The target is the bacterial endolytic peptidoglycan transglycosylase RlpA.

Target sequence: MQAKAFAVAFAVCLSFAGGAQAESGIASVYGHRDGYAGKKTASGERMNPAALTAAHRTLPFGTHVRVTNRKNGRSVVVRISDRGPFIRGRVIDLSPAAARAIGVAGLAPVTLARN

Starting minibinder sequence: DLADEIIEYGIKVLEKLDDKDDDVQGVYRVMFGNIKYAKNKKALKKAVKFLKKKLKKNKDFSEEFLEFLDEVEEELEQ

Folding the sequences together gives this model.
Amino acid sequence: MQAKAFAVAFAVCLSFAGGAQAESGIASVYGHRDGYAGKKTASGERMNPAALTAAHRTLPFGTHVRVTNRKNGRSVVVRISDRGPFIRGRVIDLSPAAARAIGVAGLAPVTLARN
Amino acid sequence: DLADEIIEYGIKVLEKLDDKDDDVQGVYRVMFGNIKYAKNKKALKKAVKFLKKKLKKNKDFSEEFLEFLDEVEEELEQ
């Protein structure tokens, strides 16, 4: 198509790339054989291991976050539904479905970006 | 000050709920998300002791909660 449209899309991509370093840390998984499945979360909804959801210490409930596994480059978008994790160095606690989507079996280094 | 009220109210809720109630985990997580903003350190220290005692009696929760409370208690002793 037009060269102008390509140049605008390229400039926008560069702008977002420059802002992608908002939060990094360790992701963990909860809601699998730990007694939390079906329990009420901090948002009031029940923890559903099959939903693409996560716990975060401060992001508003309902926020959509792109979680990128730094080991393999895979990403998933999750909705914040809970508070936690409450362990130093951990920045997000993934549902089992979200963890499987990006190849996380336990702990993994991730980057978080608002989607 | 809101954080102090949330923690105080959360304890009252936990005192009334059966430990197996599905709402209990959510109450802990709301309280824990507010702990670092609590300004009444004397009340917080008392709350931490209560919560640790309650969690030790009910081993259905992950060790994550007890480890977090140990860290909070250590910080309060500085």

All structures and outcomes here are computed, so a prediction, rather than an experiment, decides how each variant ranks.

## Variant 1: D1N+D23Q

The binder's N-terminal Asp1 has no steady target contact, while Asp23 in helix 2 lies against the target's Lys40 and forms a salt bridge with it. With both acids changed to amides, the variant ranks higher and becomes the parent sequence. Asn1 remains free, and Gln23 still rests against Lys40 without the charge pairing. That salt bridge appears dispensable, though either substitution could account for the gain.

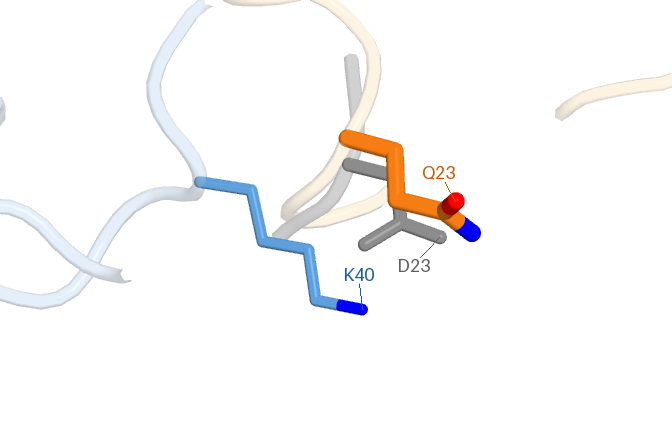
D23Q beside the target's Lys40, with the old side chain in gray, the new one in orange and the target residue in blue. Each close-up shows one of several predicted models, with close polar atoms joined by dashes; the discussion ignores those that don't recur across predictions.

## Variant 2: G26E

Gly26, in binder helix 2, makes a backbone-to-backbone hydrogen bond with the target's Lys40. Glutamate here ranks far lower, and the parent sequence stays. The prediction cannot place the binder with confidence. Where two backbones approach this closely, there is probably little room for a long, charged side chain.

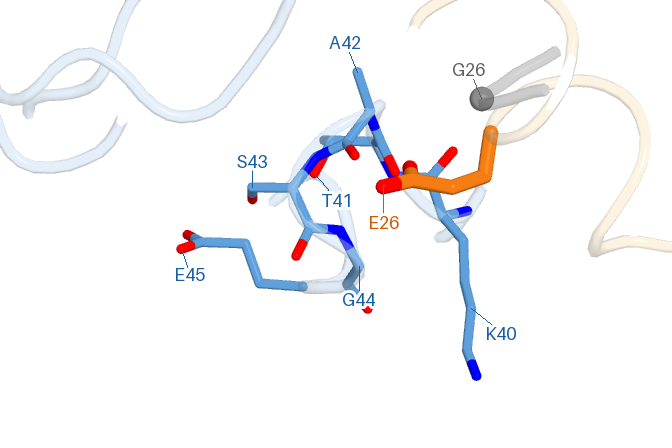
G26E laid onto the parent's pose, near target residues Lys40 through Glu45.

## Variant 3: D22T+R29Q

The binder's loop residue Asp22 pairs with the target's Arg46 and shares a backbone hydrogen bond with Lys40. Arg29, in binder helix 2, hydrogen-bonds to the backbone of the target's Arg83 and leans on Phe86. The double substitution comes out far behind, with no reliable docking. Both replacements are uncharged, and glutamine has less reach than arginine, so either could remove an anchor.

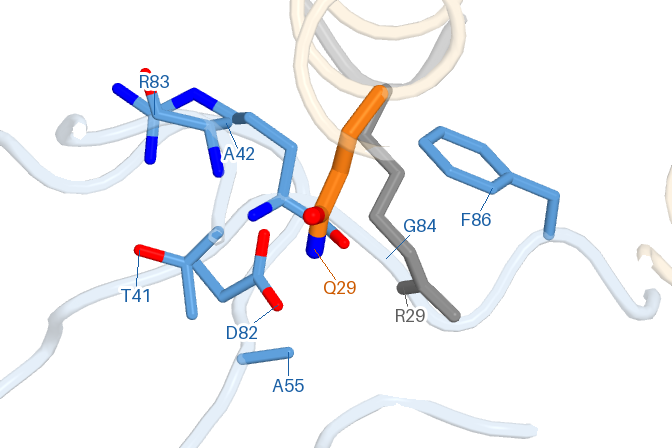
R29Q on the parent's pose, with target residues including Asp82, Arg83, Gly84 and Phe86.

## Variant 4: F32Y

Phe32 in binder helix 2 sits against the target's Phe86, and tyrosine adds just a hydroxyl to its ring. The variant ranks far lower. No dependable complex emerges, but a plausible reason is that the hydroxyl crowds a snug site or is buried without a hydrogen-bond partner.

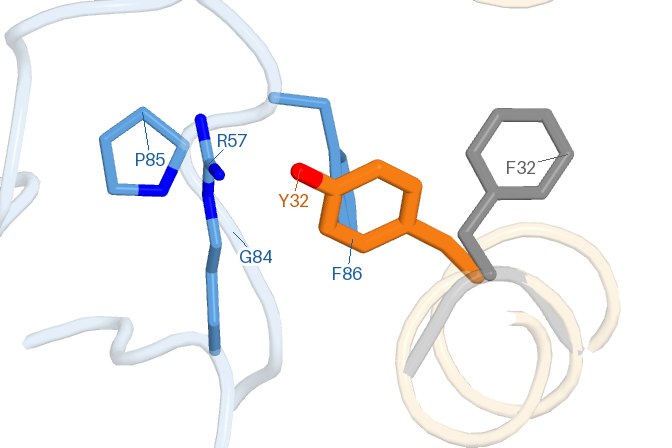
F32Y overlaid on the parent's pose, beside the target's Arg57, Gly84, Pro85 and Phe86.

## Variant 5: V13K

Val13 belongs to binder helix 1 and makes no lasting contact with RlpA. Lysine comes out far ahead in the prediction and is carried forward. Lys13 has no steady target partner either, and the hydrogen bond between binder Gly26 and target Lys40 disappears. The contacts do not explain this large gain.

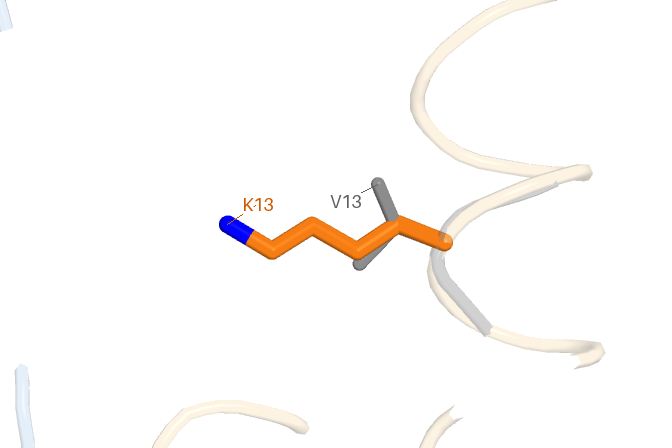
V13K, with the old binder laid onto the new pose and no target residue close enough to draw.

## Variant 6: G26F+V30H

In binder helix 2, Gly26 now only grazes the target's Tyr36, Lys40, Thr41 and Ala42, while Val30 rests on Ala42. This pair ranks far below the parent sequence and leaves the binder's placement uncertain. A phenyl ring at position 26 would fit the crowding suspected for glutamate, although His30 may contribute too.

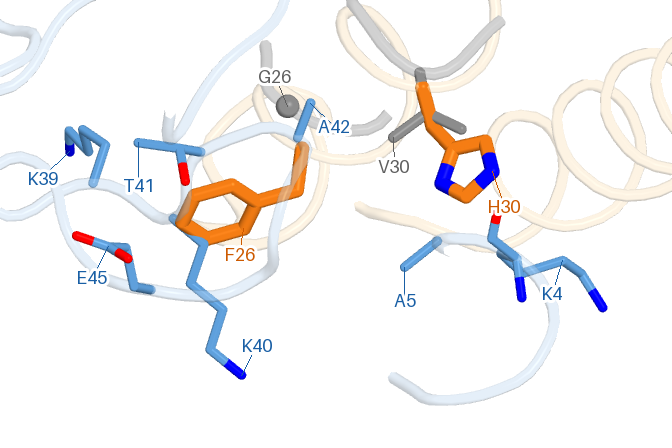
G26F+V30H on the parent's pose, with target residues including Lys39, Lys40, Thr41 and Ala42.

## Variant 7: Q25V

Gln25 in binder helix 2 lies against the target's Tyr36. Substituting valine puts the design far behind. Val25 still touches Tyr36 and also reaches the target's Lys39, and binder Arg29 gains a hydrogen bond to Tyr36. Binder Glu64 also no longer sits near the like charge of target Asp93. Against this, the binder's Asp22 and Arg29 lose their packing with the target's Lys39 and Tyr30, respectively. Valine is branched close to the backbone and suits a helix less well than glutamine, so it may shift how this segment sits.

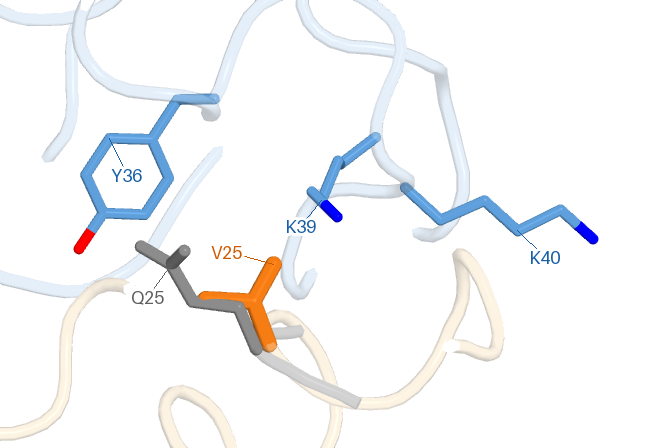
Q25V with the target's Tyr36, Lys39 and Lys40.

## Variant 8: G33A+N58E

Gly33 in binder helix 2 just brushes the target's Arg57, Arg83 and Phe86, and the binder's loop residue Asn58 has no regular partner on RlpA. The variant comes out ahead, and both substitutions join the parent sequence. Ala33 now packs against Arg83, while Glu58 stays out of contact. At the target's Lys40, binder Gly26 regains its backbone hydrogen bond and Gln23 loses its packing. A methyl group that fills a small gap and steadies the helix is an attractive explanation, but its effect cannot be separated from that of N58E.

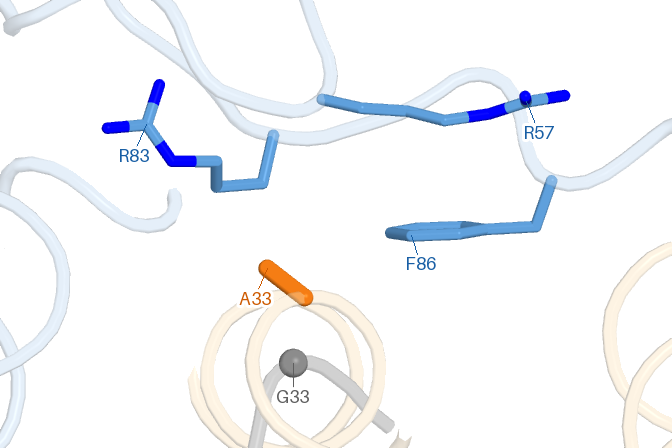
G33A with the target's Arg57, Arg83 and Phe86.

## Variant 9: Y28F+V30E

Both positions are in binder helix 2, where Tyr28 has no steady target contact and Val30 meets the target's Ala42. Together the substitutions rank far lower, and no trustworthy arrangement of the complex is found. Losing the tyrosine hydroxyl could disturb the binder, or a carboxylate could be awkward beside alanine. This variant alone cannot distinguish the two.

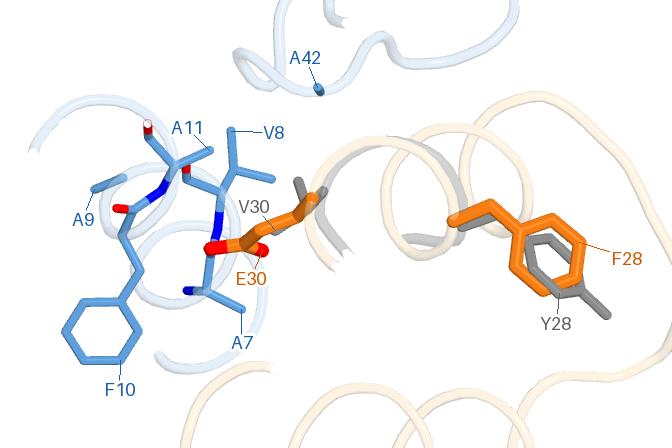
Y28F+V30E laid onto the parent's pose, with target residues Ala7 through Ala11 and Ala42.

## Variant 10: E8K

Glu8, in binder helix 1, does not consistently touch the target. Reversing its charge leaves the ranking about level, and the parent sequence is retained. Lys8 finds no partner either, which suggests that the sign of this charge matters little.

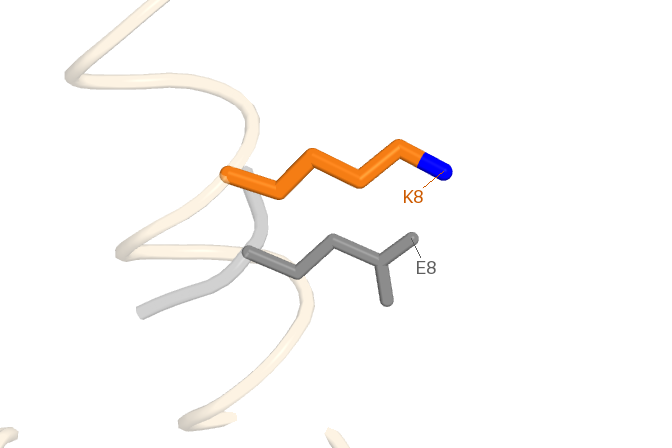
E8K, with no target residue near enough to show.

## Variant 11: E8K+V30E

The same reversal at the binder's noncontacting Glu8 now accompanies replacement of Val30, which rests on the target's Ala42. The result is roughly a tie, and neither substitution is kept. Lys8 remains free, and Glu30 only skims Ala42. Since E8K alone changes little, glutamate appears tolerated at position 30. That points to Y28F, alone or in combination with V30E, as the likely trouble in variant 9.

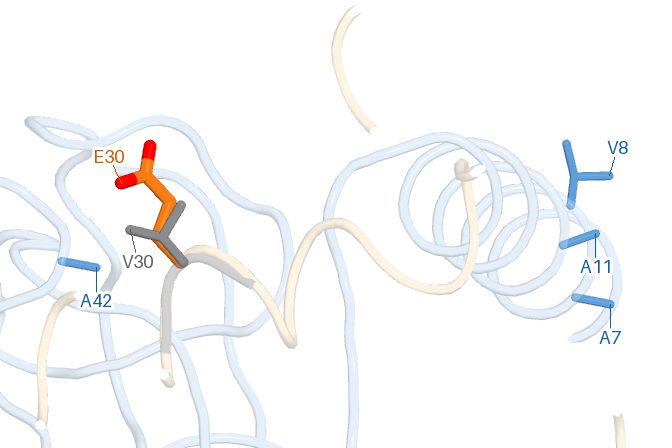
V30E with the target's Ala7, Val8, Ala11 and Ala42.

## Variant 12: F61I+E77K

Neither Phe61, in the binder loop before helix 4, nor Glu77, near that helix's end, holds a contact with RlpA. The variant ranks lower than the parent sequence. The new residues make no steady target contacts either, so the cost may be indirect, perhaps through the binder's own packing or charge distribution.

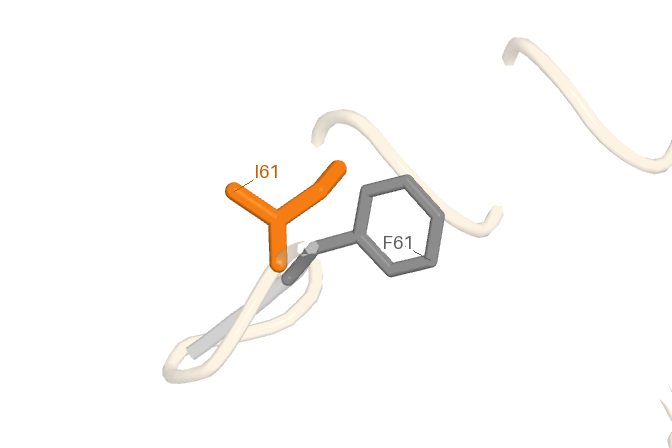
F61I, with no target residue within drawing distance.

## Variant 13: E15K+V30E

Glu15 in binder helix 1 has no stable target partner, while binder Val30 contacts the target's Ala42. The prediction puts this pair about even with the parent sequence, which stays in place. Lys15 gains no contact, and Glu30 again touches Ala42 only lightly. Close packing by valine here looks optional.

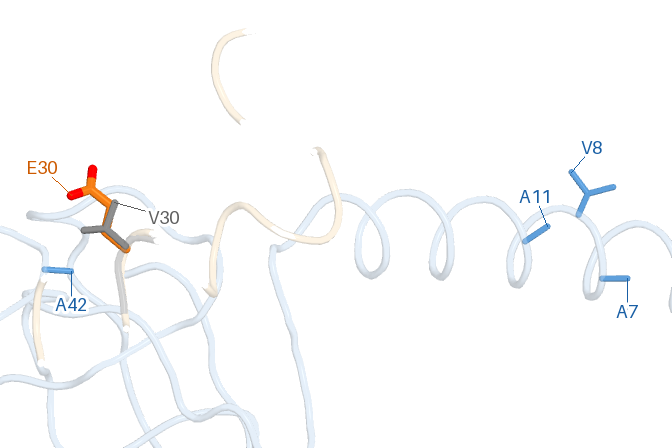
V30E near Ala7, Val8, Ala11 and Ala42 of the target.

## Variant 14: Y9R

Tyr9 sits in binder helix 1 without a persistent target contact. With arginine in its place, the design falls far behind and cannot be docked confidently. The aromatic ring may help hold the binder's helices together, a job that a flexible, charged side chain would do poorly.

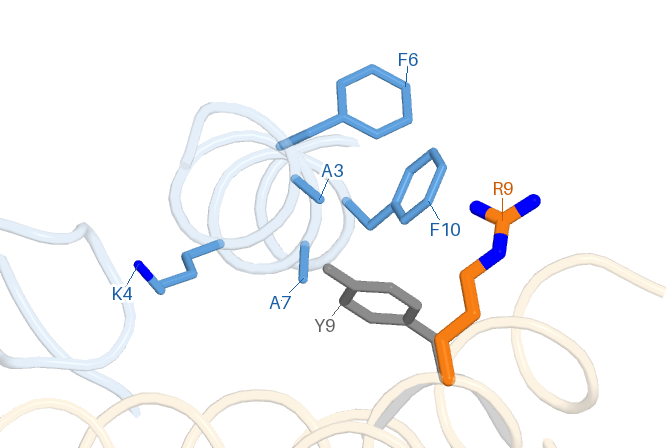
Y9R on the parent's pose, near the target's Ala3, Lys4, Phe6, Ala7 and Phe10.

## Variant 15: Y9D

The same binder tyrosine, with no steady hold on RlpA, now becomes a short, acidic residue. This too ranks far lower. Asp9 makes no lasting target contact, but elsewhere the binder's Gln25 meets target Lys39, its Phe61 meets target Tyr36, and its Lys36 approaches the like charge of target Arg57. With both charges costly at position 9, loss of the tyrosine's packing is a likelier cause than the sign of the charge.

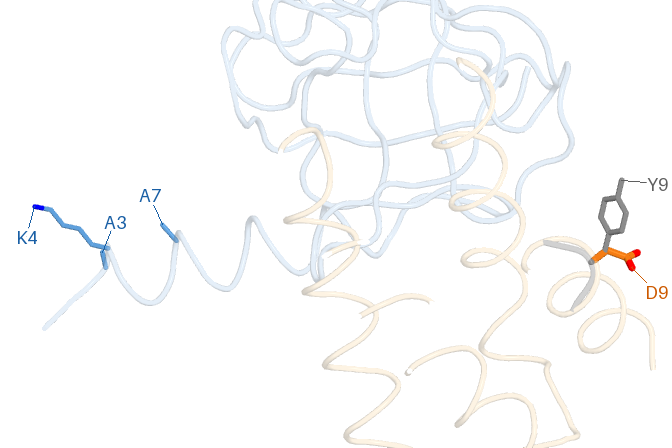
Y9D with the target's Ala3, Lys4 and Ala7.

## Variant 16: F61I

The binder's loop residue Phe61, which has no steady target contact in the parent sequence, is now replaced on its own. Isoleucine comes out far behind, with no well-defined binding position. F61I is therefore enough to cause a loss, possibly because the ring supports the turn into helix 4. The contacts do not reveal why the drop is smaller alongside E77K.

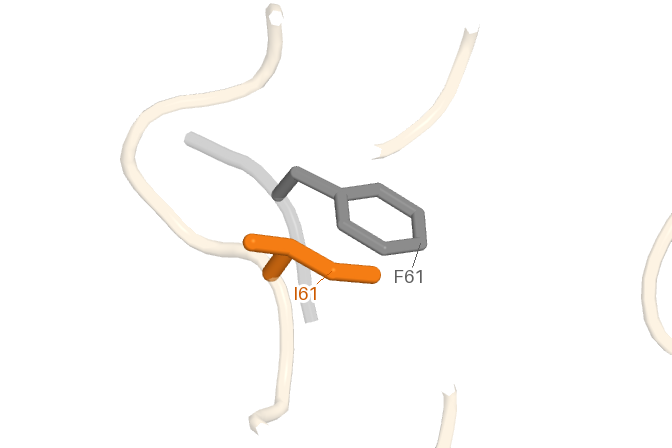
F61I laid onto the parent's pose, with no target residue close enough to draw.

## Variant 17: L44V

Leu44 lies in binder helix 3 and does not engage the target. Shortening it to valine leaves the ranking essentially unchanged, and the substitution is not carried forward. Val44 also stays off the interface, and the fold seems to accept a smaller hydrophobic residue here.

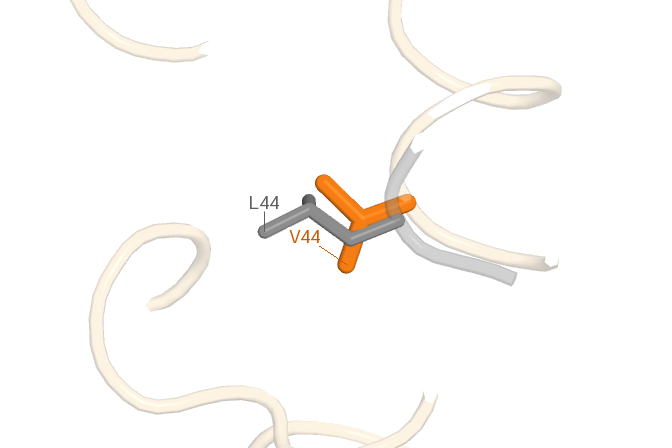
L44V, with no target residue in range.

## Variant 18: A43L

Its neighbor in binder helix 3, Ala43, likewise has no steady contact with RlpA. The leucine variant ranks lower. Leu43 gains no target contact, so its extra bulk may instead interfere with packing within the binder.

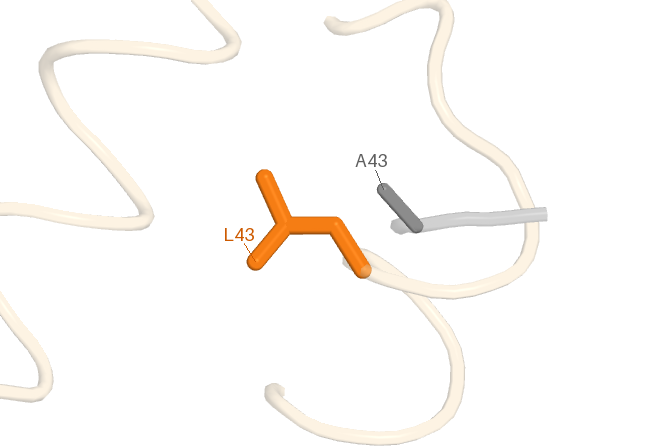
A43L, with no target residue near enough to appear.

## Variant 19: G26V+E64I

Binder Gly26 shares a backbone hydrogen bond with the target's Lys40. Glu64, in binder helix 4, hydrogen-bonds to the backbone of target Phe86, lies against Phe86 and Ile87, and sits near the like charge of Asp93. The pair comes out far behind in the prediction, and the binder has no reliable placement. Isoleucine removes a possible repulsion but cannot make a side-chain hydrogen bond, while valine probably crowds position 26. Either could be responsible.

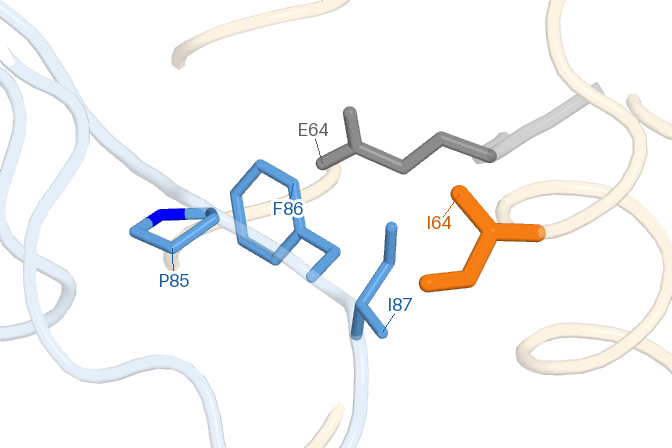
E64I on the parent's pose, beside the target's Pro85, Phe86 and Ile87.

## The final design

The best design is variant 8, which carries D1N+V13K+D23Q+G33A+N58E. It ranks far higher than the starting sequence, and its interface is predicted with confidence.

Final sequence: NLADEIIEYGIKKLEKLDDKDDQVQGVYRVMFANIKYAKNKKALKKAVKFLKKKLKKEKDFSEEFLEFLDEVEEELEQ

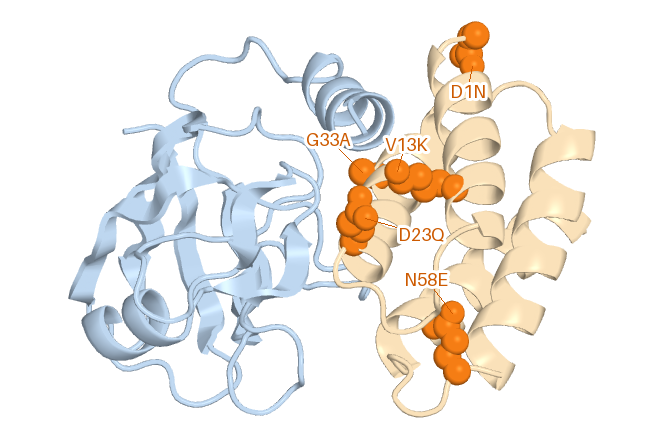
The whole final complex, with the target in pale blue, the binder in pale orange and the side chains that differ from the start as orange spheres.

## What RlpA wants from a binder

The predictions favor a binder that surrounds the target's Phe86 with nonpolar rings, here Phe32, Phe65 and Phe68. Even an added hydroxyl at position 32 is costly. Polar contacts flank this cluster: binder Arg29 reaches the backbone of target Arg83 while lying against Tyr30 and Phe86, binder Glu64 bonds to the backbone of Phe86, and binder Glu71 pairs with target Arg88. Their individual worth is uncertain, since positions 29 and 64 change only alongside other substitutions, and 65, 68 and 71 are never varied.

Along the target's Lys39 to Thr41 strand, the predictions favor a close backbone approach, with glycine at binder position 26. Every variant with a larger residue there ranks far lower. Nearby, binder Asp22 supplies a salt bridge to target Arg46, and glutamine at 25 suits the contact with target Tyr36 much better than valine. Alanine at 33 fits against target Arg83, position 23 needs no acid, and position 30 appears to accept glutamate as well as valine.

Away from the steady contacts, the predictions favor the binder's Lys13 over valine, along with keeping Tyr9, Phe61, a small residue at 43 and probably Tyr28. A residue that makes no contact with RlpA should not be assumed free to change, especially if it is aromatic.